# Side-chain replacements in a nanobody against a DUF995 protein

The target was a DUF995 domain-containing protein from an unclassified Mesorhizobium, possibly a single domain of it.

Target sequence: MAVSGAAHAAAANDKSTAEAGTAAVPTAYELQLLYAGRTWIWKDGAAYFARDNRHLRAWTSGQGTATVAEGRWLVTKDGKMCMELAWRSKSYTGDQHRTCYSHRIQGRNIEQRKDPDGEWYGFKRSPEDPSDEYKKFEAGDTKGAQFEETRKLVDAKN

Starting nanobody, numbered sequentially like the target: EVQLVESGGGLVQPGGSLRLSCAASGRTFSKYDTGWFRQAPGKGRELVASIFVKSGNTYYPDSVEGRFTISRDNAKRMVYLQMNSLRAEDTAVYYCAARDSEGYDDEYAYWGQGTQVTVSS

This is the structural model for those sequences.
Amino acid sequence: MAVSGAAHAAAANDKSTAEAGTAAVPTAYELQLLYAGRTWIWKDGAAYFARDNRHLRAWTSGQGTATVAEGRWLVTKDGKMCMELAWRSKSYTGDQHRTCYSHRIQGRNIEQRKDPDGEWYGFKRSPEDPSDEYKKFEAGDTKGAQFEETRKLVDAKN
Amino acid sequence: EVQLVESGGGLVQPGGSLRLSCAASGRTFSKYDTGWFRQAPGKGRELVASIFVKSGNTYYPDSVEGRFTISRDNAKRMVYLQMNSLRAEDTAVYYCAARDSEGYDDEYAYWGQGTQVTVSS
């Protein structure tokens, strides 16, 4: 869910500031703290961002099709988190693709978008908002069993 | 370029509260991100709270989230850690630390001497 109105007004004001609050993004360290060792949960799937080796594993079972991926994640100095994953199902093995999410700071709020064309939405706001995407994160590998179950379905013989 | 001095440690019963303070001296306190770390005997240092000057956000590991609160007062050059609902496993030496918000990496370059917190019945 994106919040576009506040971002538009902030962009209109930002030309004059040397420390450029409107260009401000979370540092790579702040992004590391937000993602490392946590599970991002979607409808019918999740991804786990491993702390030590930046390993990333993900699964979905939506539409009745079991699909898993493994790869890595990274954060950048310009406010991005990127997932580099190769997805596979029983009938398909994909190439590794990079998908990035951009983050920006608006006052005390962090907003996120899926690159390159996604709309900005609330990621982690202060005070907290129930619609923040960060509410879909849990500490730890909380969906690891679901990943393994899905992987077994993908690897099962017909 | 910043010096940090912690205070406020002590002995407290489980379920109790304690407030740690960190006084900073030196130039440009406002350009440093700050955090609190702890180290129990025989263990490595672990981050327990951080506050970022650019975003204004705070971050906590699960082990203390909801119980610990970091805050700072730039005018007084103070960083605080409010610790509530203390448990025996919170026993450790607590360190205030700072990093340049524009620095190369995620390492904290400046550290206080530490203050002991002991949670015991």

All structures and outcomes described here were computed, and none was measured in an experiment.

## p.Asn57Leu and p.Asp106Pro

The mutant combining p.Asn57Leu in CDR2 with p.Asp106Pro in CDR3 had far weaker predicted binding than the starting design, which remained the baseline. Asn57 had only grazed the target, near Glu30 and Lys124 among others, while Asp106 had rested against target Tyr29. The mutant could not be placed reliably. Proline restricts the backbone and might have distorted CDR3, but the two effects could not be separated.

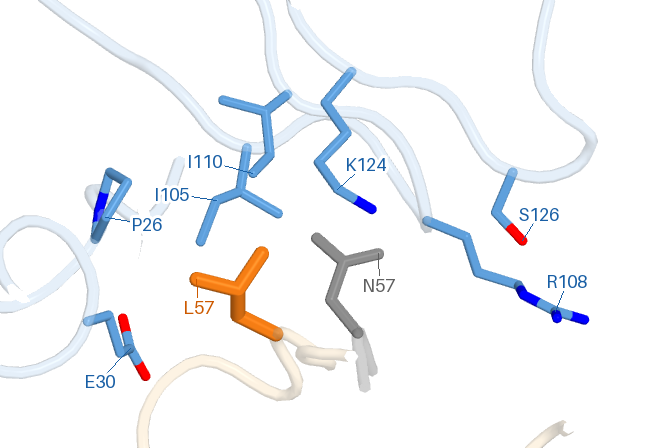
Close-up of p.Asn57Leu with target Glu30, Arg108, Ile110 and Lys124, showing the old side chain in gray, the new one in orange and target residues in blue. Here and below, any dashes link polar atoms that lie close in one sampled model; some don't hold up in repeat predictions, and the text doesn't count them.

## p.Lys54Arg

On its own, p.Lys54Arg in CDR2 was predicted to boost binding. The lysine had merely brushed target Val25, Thr27 and Ile105, whereas arginine hydrogen-bonded to the backbone of Val25 and lay against Thr27. Both side chains are positive, so the gain probably came from arginine's longer reach and broad hydrogen-bonding tip, which suit an exposed loop backbone. This mutant became the baseline.

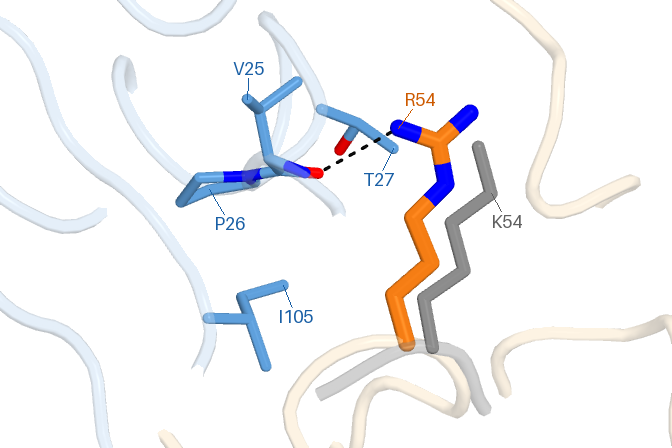
The p.Lys54Arg replacement beside target Val25, Pro26, Thr27 and Ile105.

## p.Phe52Ser and p.Tyr104Ser

Together, p.Phe52Ser in CDR2 and p.Tyr104Ser in CDR3 were predicted to diminish binding sharply and were dropped. Phe52 had covered Tyr29, Glu30 and Leu33 on a target helix, and Tyr104 had leaned on and hydrogen-bonded to target Lys77. Exchanging both rings for small polar groups plausibly removed too much contact surface, and no dependable pose emerged.

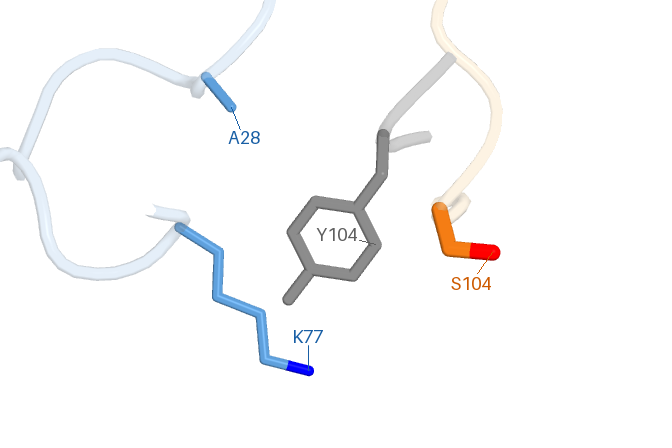
Target Ala28 and Lys77 around p.Tyr104Ser, with the mutant overlaid on the baseline pose.

## p.Ser55Leu and p.Gly56Tyr

With p.Ser55Leu and p.Gly56Tyr in CDR2, predicted affinity was much lower, so the baseline stood. Ser55 had hydrogen-bonded to target Glu30 while touching Ile105, and the backbone of Gly56 had bonded to target Arg108. Leucine lacks serine's hydroxyl, and two larger neighbours may have crowded the loop, although the mutant's position was too uncertain to confirm this.

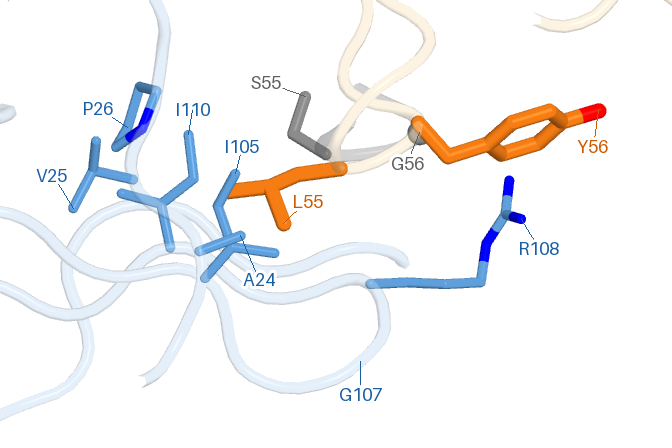
The p.Ser55Leu and p.Gly56Tyr mutant superimposed on the baseline pose, near target Ile105, Gly107, Arg108 and Ile110.

## p.Phe52Gln and p.Asp105Ile

Pairing p.Phe52Gln with the CDR3 replacement p.Asp105Ile was expected to hurt binding, and neither was kept. The nanobody settled into a different pose. Gln52 lost phenylalanine's contacts with the target helix and only skimmed target Pro116. Position 105, formerly at the edge of target Tyr29, now set its isoleucine against target Trp42, Thr60 and Trp87. That largely hydrophobic patch apparently did not compensate for the original site.

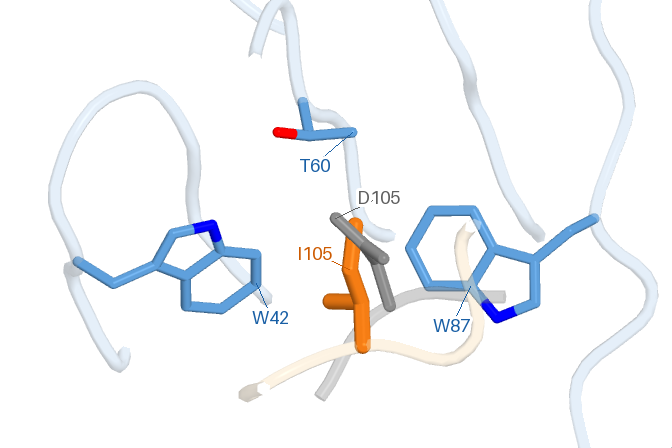
The p.Asp105Ile replacement among target Trp42, Thr60 and Trp87, with the old binder overlaid on the new pose.

## p.Phe52Tyr and p.Gly56Arg

The mutant carrying p.Phe52Tyr and p.Gly56Arg showed much weaker predicted binding and was set aside without a trustworthy pose. Tyrosine added a hydroxyl to the ring that had sat against the target helix. Arginine introduced a positive charge where the glycine backbone had bonded to target Arg108, itself positive. Either a poor fit or charge repulsion could have been responsible.

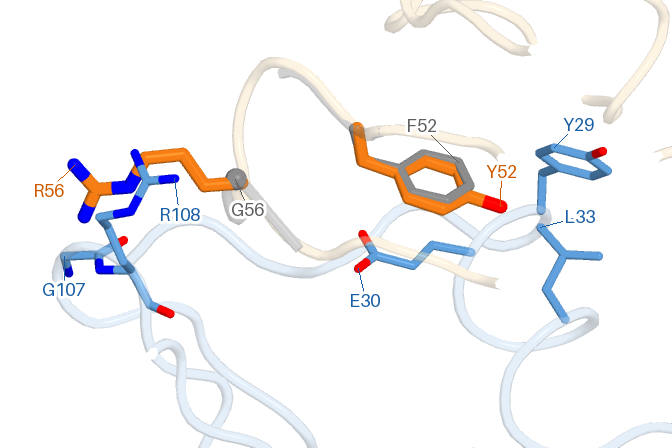
The p.Phe52Tyr and p.Gly56Arg mutant laid over the baseline pose, with target Tyr29, Glu30, Leu33 and Arg108.

## p.Arg54Ser and p.Tyr59Arg

Combining p.Arg54Ser and p.Tyr59Arg in CDR2 was predicted to diminish binding greatly, leaving the baseline unchanged. Serine was probably too short to preserve arginine's contacts with target Val25 and Thr27. Tyr59 had no consistent target contact in this baseline, though it had touched Leu33 in the starting design. No reliable complex was obtained, so each replacement's share remained unknown.

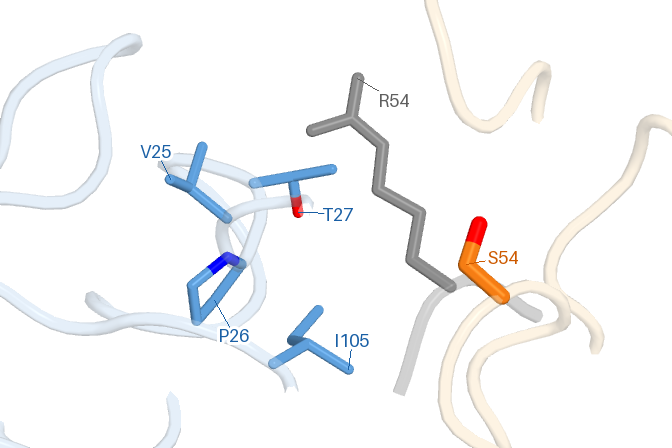
Target Val25, Pro26, Thr27 and Ile105 around p.Arg54Ser, with the mutant placed in the baseline pose.

## p.Phe52Arg and p.Ser55Arg

After p.Phe52Arg and p.Ser55Arg, predicted affinity was far lower, and the mutant was discarded. Both original residues had contacted target Glu30, so positive charges might have seemed a natural match. However, the replacements also removed the ring lying against target Tyr29 and Leu33 and the compact hydroxyl bonded to Glu30. The pose became uncertain, suggesting that opposite charge could not substitute for fit.

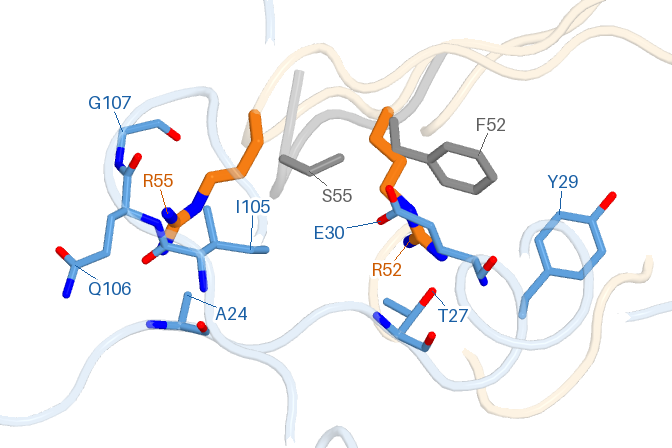
The p.Phe52Arg and p.Ser55Arg mutant overlaid on the baseline pose, beside target Tyr29, Glu30 and Ile105.

## p.Tyr104Asp

The CDR3 replacement p.Tyr104Asp gave stronger predicted binding and was carried into the baseline. Aspartate gave up tyrosine's hydrogen bond to target Lys77 but stayed against that residue. It also touched target Ala28, hydrogen-bonded to its backbone and formed a backbone-to-backbone bond with target Tyr29. Meanwhile, the nanobody's Arg54 shifted its packing from target Thr27 to Ile105.

Target Ala28 and Tyr29 begin a helix, where backbone NH groups lack their usual partners. A short, negative side chain is well suited to such a site, which may explain the gain.

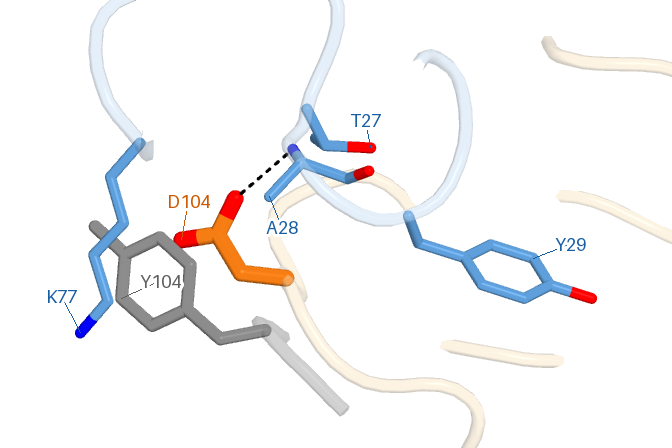
The p.Tyr104Asp replacement next to target Thr27, Ala28, Tyr29 and Lys77.

## p.Tyr59Lys and p.Asp105Thr

Introducing p.Tyr59Lys with p.Asp105Thr was expected to hurt binding considerably, and the baseline was retained. Tyr59 had rested on target Leu33 in this baseline, while Asp105 had made only glancing contact with target Tyr29. A charged lysine was plausibly a poor substitute for a ring beside leucine, but the mutant had no well-defined pose and threonine could also have contributed.

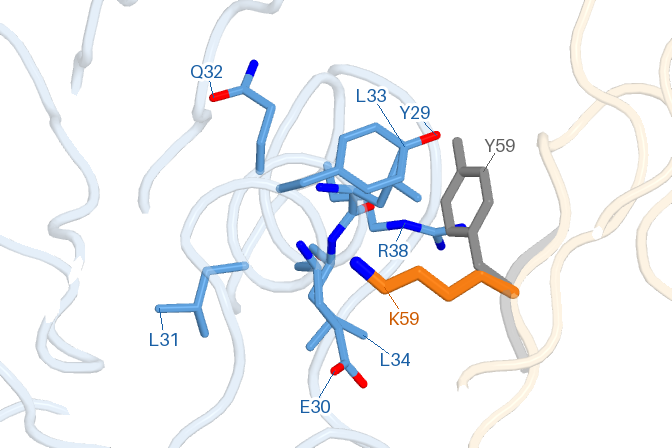
The p.Tyr59Lys replacement near target Leu33, Leu34 and Arg38, with the mutant superimposed on the baseline pose.

## p.Gly56His and p.Asn57Leu

For p.Gly56His together with p.Asn57Leu, predicted affinity was higher, and both joined the baseline. Gly56 had by now been only marginally in contact with target Arg108. Histidine lay against that arginine and hydrogen-bonded to it, while its backbone bonded to target Ser126. Asn57 had touched target Ile110 and Lys124 and hydrogen-bonded to the latter. Leucine lost that bond but nestled against target Glu30, Leu34 and Lys124. The nanobody's Arg54 also gained a salt bridge with Glu30.

A neutral histidine can pair with arginine without repulsion, and leucine suits Leu34 and the hydrocarbon portions of the charged side chains. Neither replacement was tested alone, so the credit belonged to the pair. Still, Leu57's presence here suggested that proline, or the different background, had undermined the first mutant.

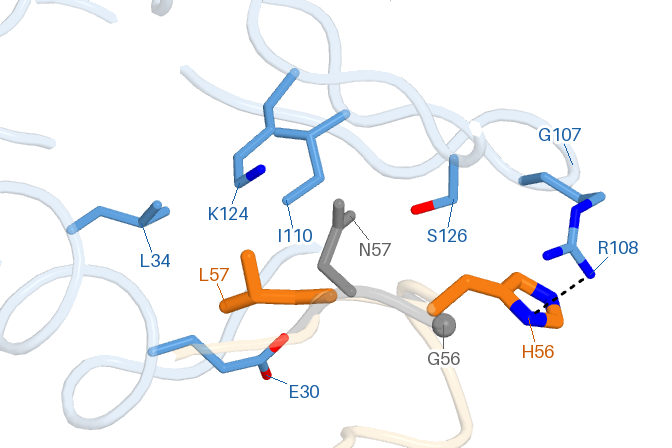
The p.Gly56His and p.Asn57Leu replacements with target Glu30, Leu34, Arg108, Lys124 and Ser126.

## p.Tyr59Leu

Predicted binding was weaker with p.Tyr59Leu, which was not adopted. Leucine kept tyrosine's contact with target Leu33 and added Leu34, and the nanobody's Leu57 reached target Ile110. However, its Ser55 lost contact with Ile110, and His56 lost the backbone bond to target Ser126. A locally reasonable hydrophobic replacement seemed to have unsettled the rest of CDR2.

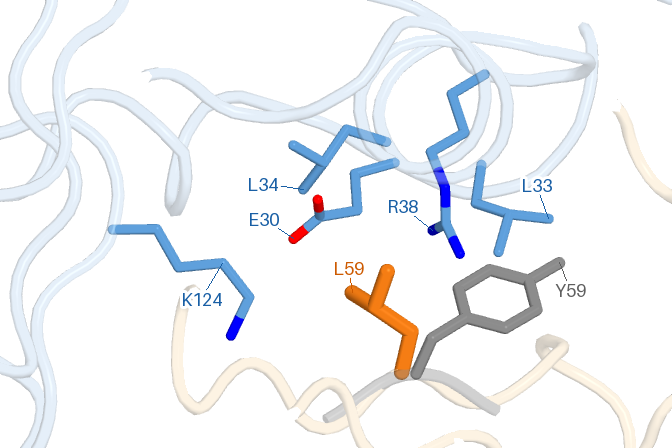
The p.Tyr59Leu replacement beside target Glu30, Leu33, Leu34 and Arg38.

## p.His56Glu and p.Asp104Val

The combination of p.His56Glu and p.Asp104Val was predicted to diminish binding severely, so the baseline stayed. Glutamate might have paired with target Arg108, but it removed the ring that had lain against that residue. Valine had no side-chain oxygen to maintain aspartate's bond to the backbone of target Ala28. Without a credible pose, neither explanation could be singled out.

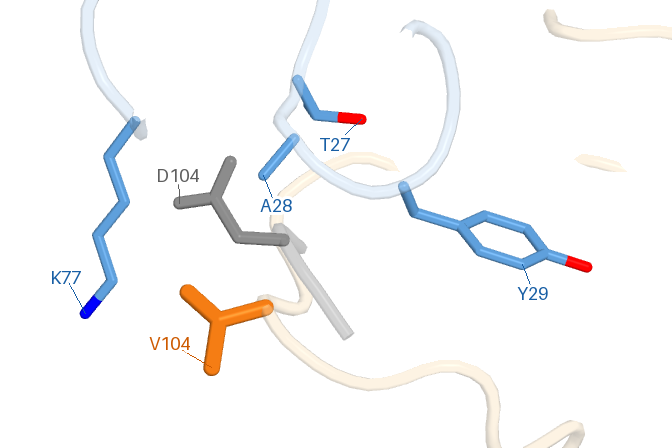
The p.Asp104Val replacement with target Thr27, Ala28, Tyr29 and Lys77.

## p.Ser55Glu and p.Asp104Ala

With p.Ser55Glu and p.Asp104Ala, predicted affinity was much lower, and both were rejected. Ser55 had sat against target Ile105 and Ile110 while bonding to Glu30, so glutamate risked both crowding and like-charge repulsion. Alanine removed the carboxylate from the start of the target helix. These remained inferences, since the mutant could not be positioned with confidence.

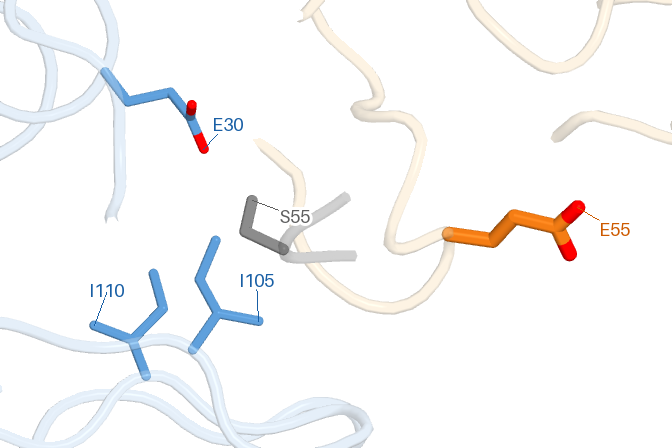
Target Glu30, Ile105 and Ile110 around p.Ser55Glu, with the mutant laid over the baseline pose.

## p.Phe52Tyr

Tested alone, p.Phe52Tyr gave far weaker predicted binding, and phenylalanine was kept. Tyrosine touched the same target residues, Tyr29, Glu30 and Leu33, so its own contacts did not explain the loss. Elsewhere, Arg54 lost its salt bridge with target Glu30, His56 its backbone bond to target Ser126, and Asp104 its bond to the backbone of target Ala28. Accommodating the extra hydroxyl may have nudged both loops out of position.

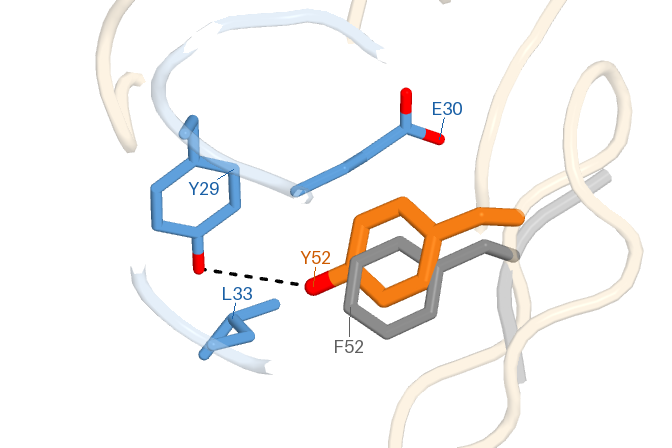
The p.Phe52Tyr replacement against target Tyr29, Glu30 and Leu33.

## p.Tyr59Leu and p.Asp104Asn

Joining p.Tyr59Leu to p.Asp104Asn was expected to hurt binding greatly, and the baseline held. The pose changed, taking position 59 from target Leu33 to Glu30, Ile110 and Lys124. Asn104 lost the bonds to target Ala28 and Tyr29 and only grazed target Thr22 and Lys77. Because p.Tyr59Leu alone had cost less, asparagine appeared to add to the damage. It resembles aspartate in shape, which pointed to a role for the negative charge.

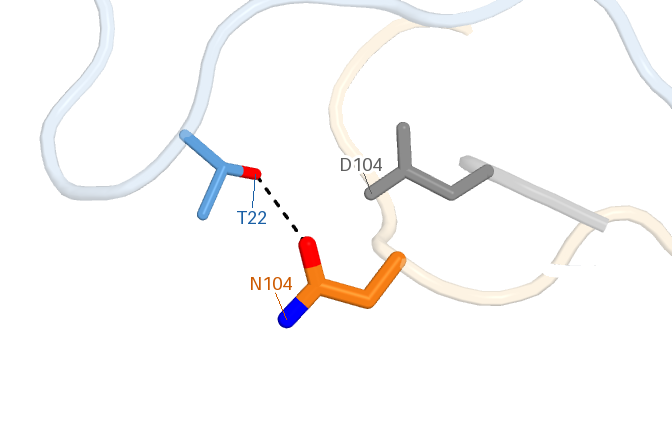
The p.Asp104Asn replacement near target Thr22, with the old binder superimposed on the new pose.

## p.Arg54Asn

The single replacement p.Arg54Asn was predicted to diminish binding markedly and went no further. Arginine had linked the backbone of target Val25 with the carboxylate of Glu30 while lying against Ile105. Asparagine, shorter and uncharged, retained only a faint contact with Ile105. As with p.Tyr59Leu, Leu57 gained target Ile110 while Ser55 lost it, and His56 lost its bond to target Ser126. Arginine thus appeared to help seat the whole loop.

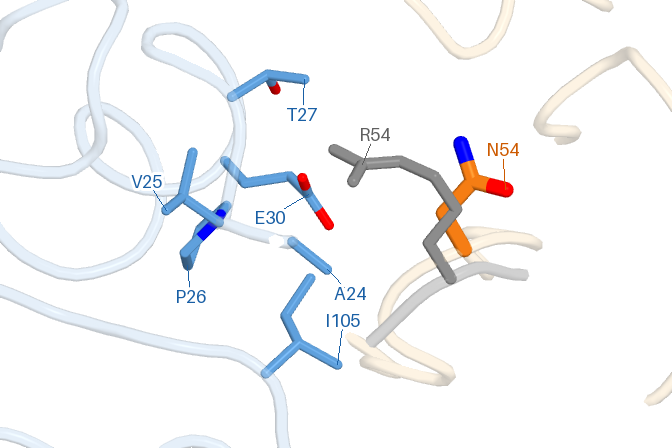
The p.Arg54Asn replacement among target Val25, Thr27, Glu30 and Ile105.

## p.Phe52Asn

Predicted affinity was far lower with p.Phe52Asn, so the baseline remained in place. Replacing the ring that had covered target Tyr29, Glu30 and Leu33 with a small amide was enough to leave the pose unresolved. Every alternative tried at this position was more polar than phenylalanine, and every mutant carrying one had fared worse, consistent with a need for a closely fitting nonpolar ring.

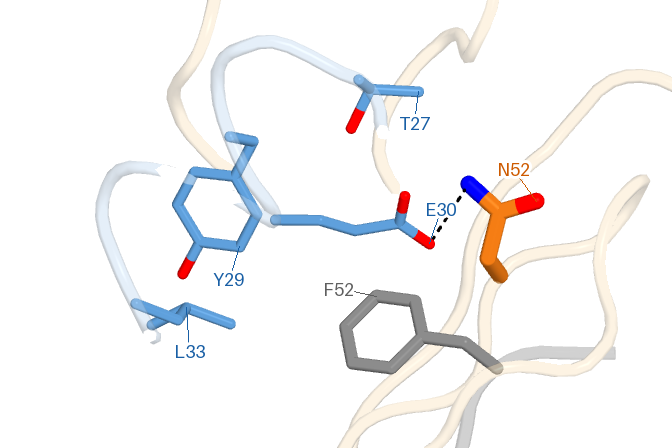
The p.Phe52Asn replacement with target Thr27, Tyr29, Glu30 and Leu33.

## The best design

The best design carried p.Lys54Arg, p.Gly56His, p.Asn57Leu and p.Tyr104Asp. Its predicted binding was far stronger than that of the starting nanobody, and its interface was modelled with confidence.

Final sequence: EVQLVESGGGLVQPGGSLRLSCAASGRTFSKYDTGWFRQAPGKGRELVASIFVRSHLTYYPDSVEGRFTISRDNAKRMVYLQMNSLRAEDTAVYYCAARDSEGDDDEYAYWGQGTQVTVSS

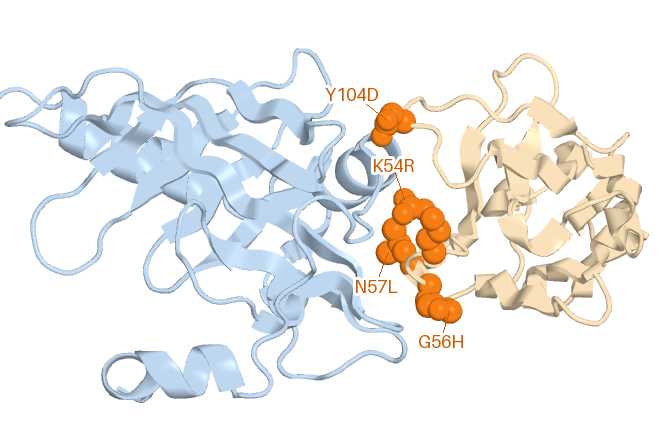
The whole final complex, with the target in pale blue, the nanobody in pale orange and side chains that differ from the start as orange spheres.

## What the predictions favored for this target

The predictions favored a binder centred on the target helix bearing Ala28, Tyr29, Glu30, Leu33 and Leu34. On the nanobody, this meant phenylalanine at position 52 against the helix face, tyrosine at 59 beside Leu33, and aspartate at 104 at the helix's start. Position 54 was best served by arginine, long and positive enough to span target Val25 and Glu30.

Small, polar Ser55 and the pairing of His56 with hydrophobic Leu57 extended the interface to target Ile105, Arg108, Ile110, Lys124 and Ser126, though none of these was varied alone. The nanobody's Arg99, Asp106 and Tyr108 gathered around target Tyr29, with Tyr108 hydrogen-bonding to it, while framework Leu47 and Asp62 touched target Leu33 and Ala139, respectively.

The clearest things to avoid were added polarity at position 52, even a single hydroxyl, a short neutral residue at 54, and leucine in place of the ring at 59. Mutants with a larger residue at 55, proline at 106 or a neutral substitute for Asp104 also fared poorly, always alongside a second replacement. Overall, the predictions favored keeping the aromatic contacts with the helix and surrounding them with side chains that reached the target's backbone and charged groups.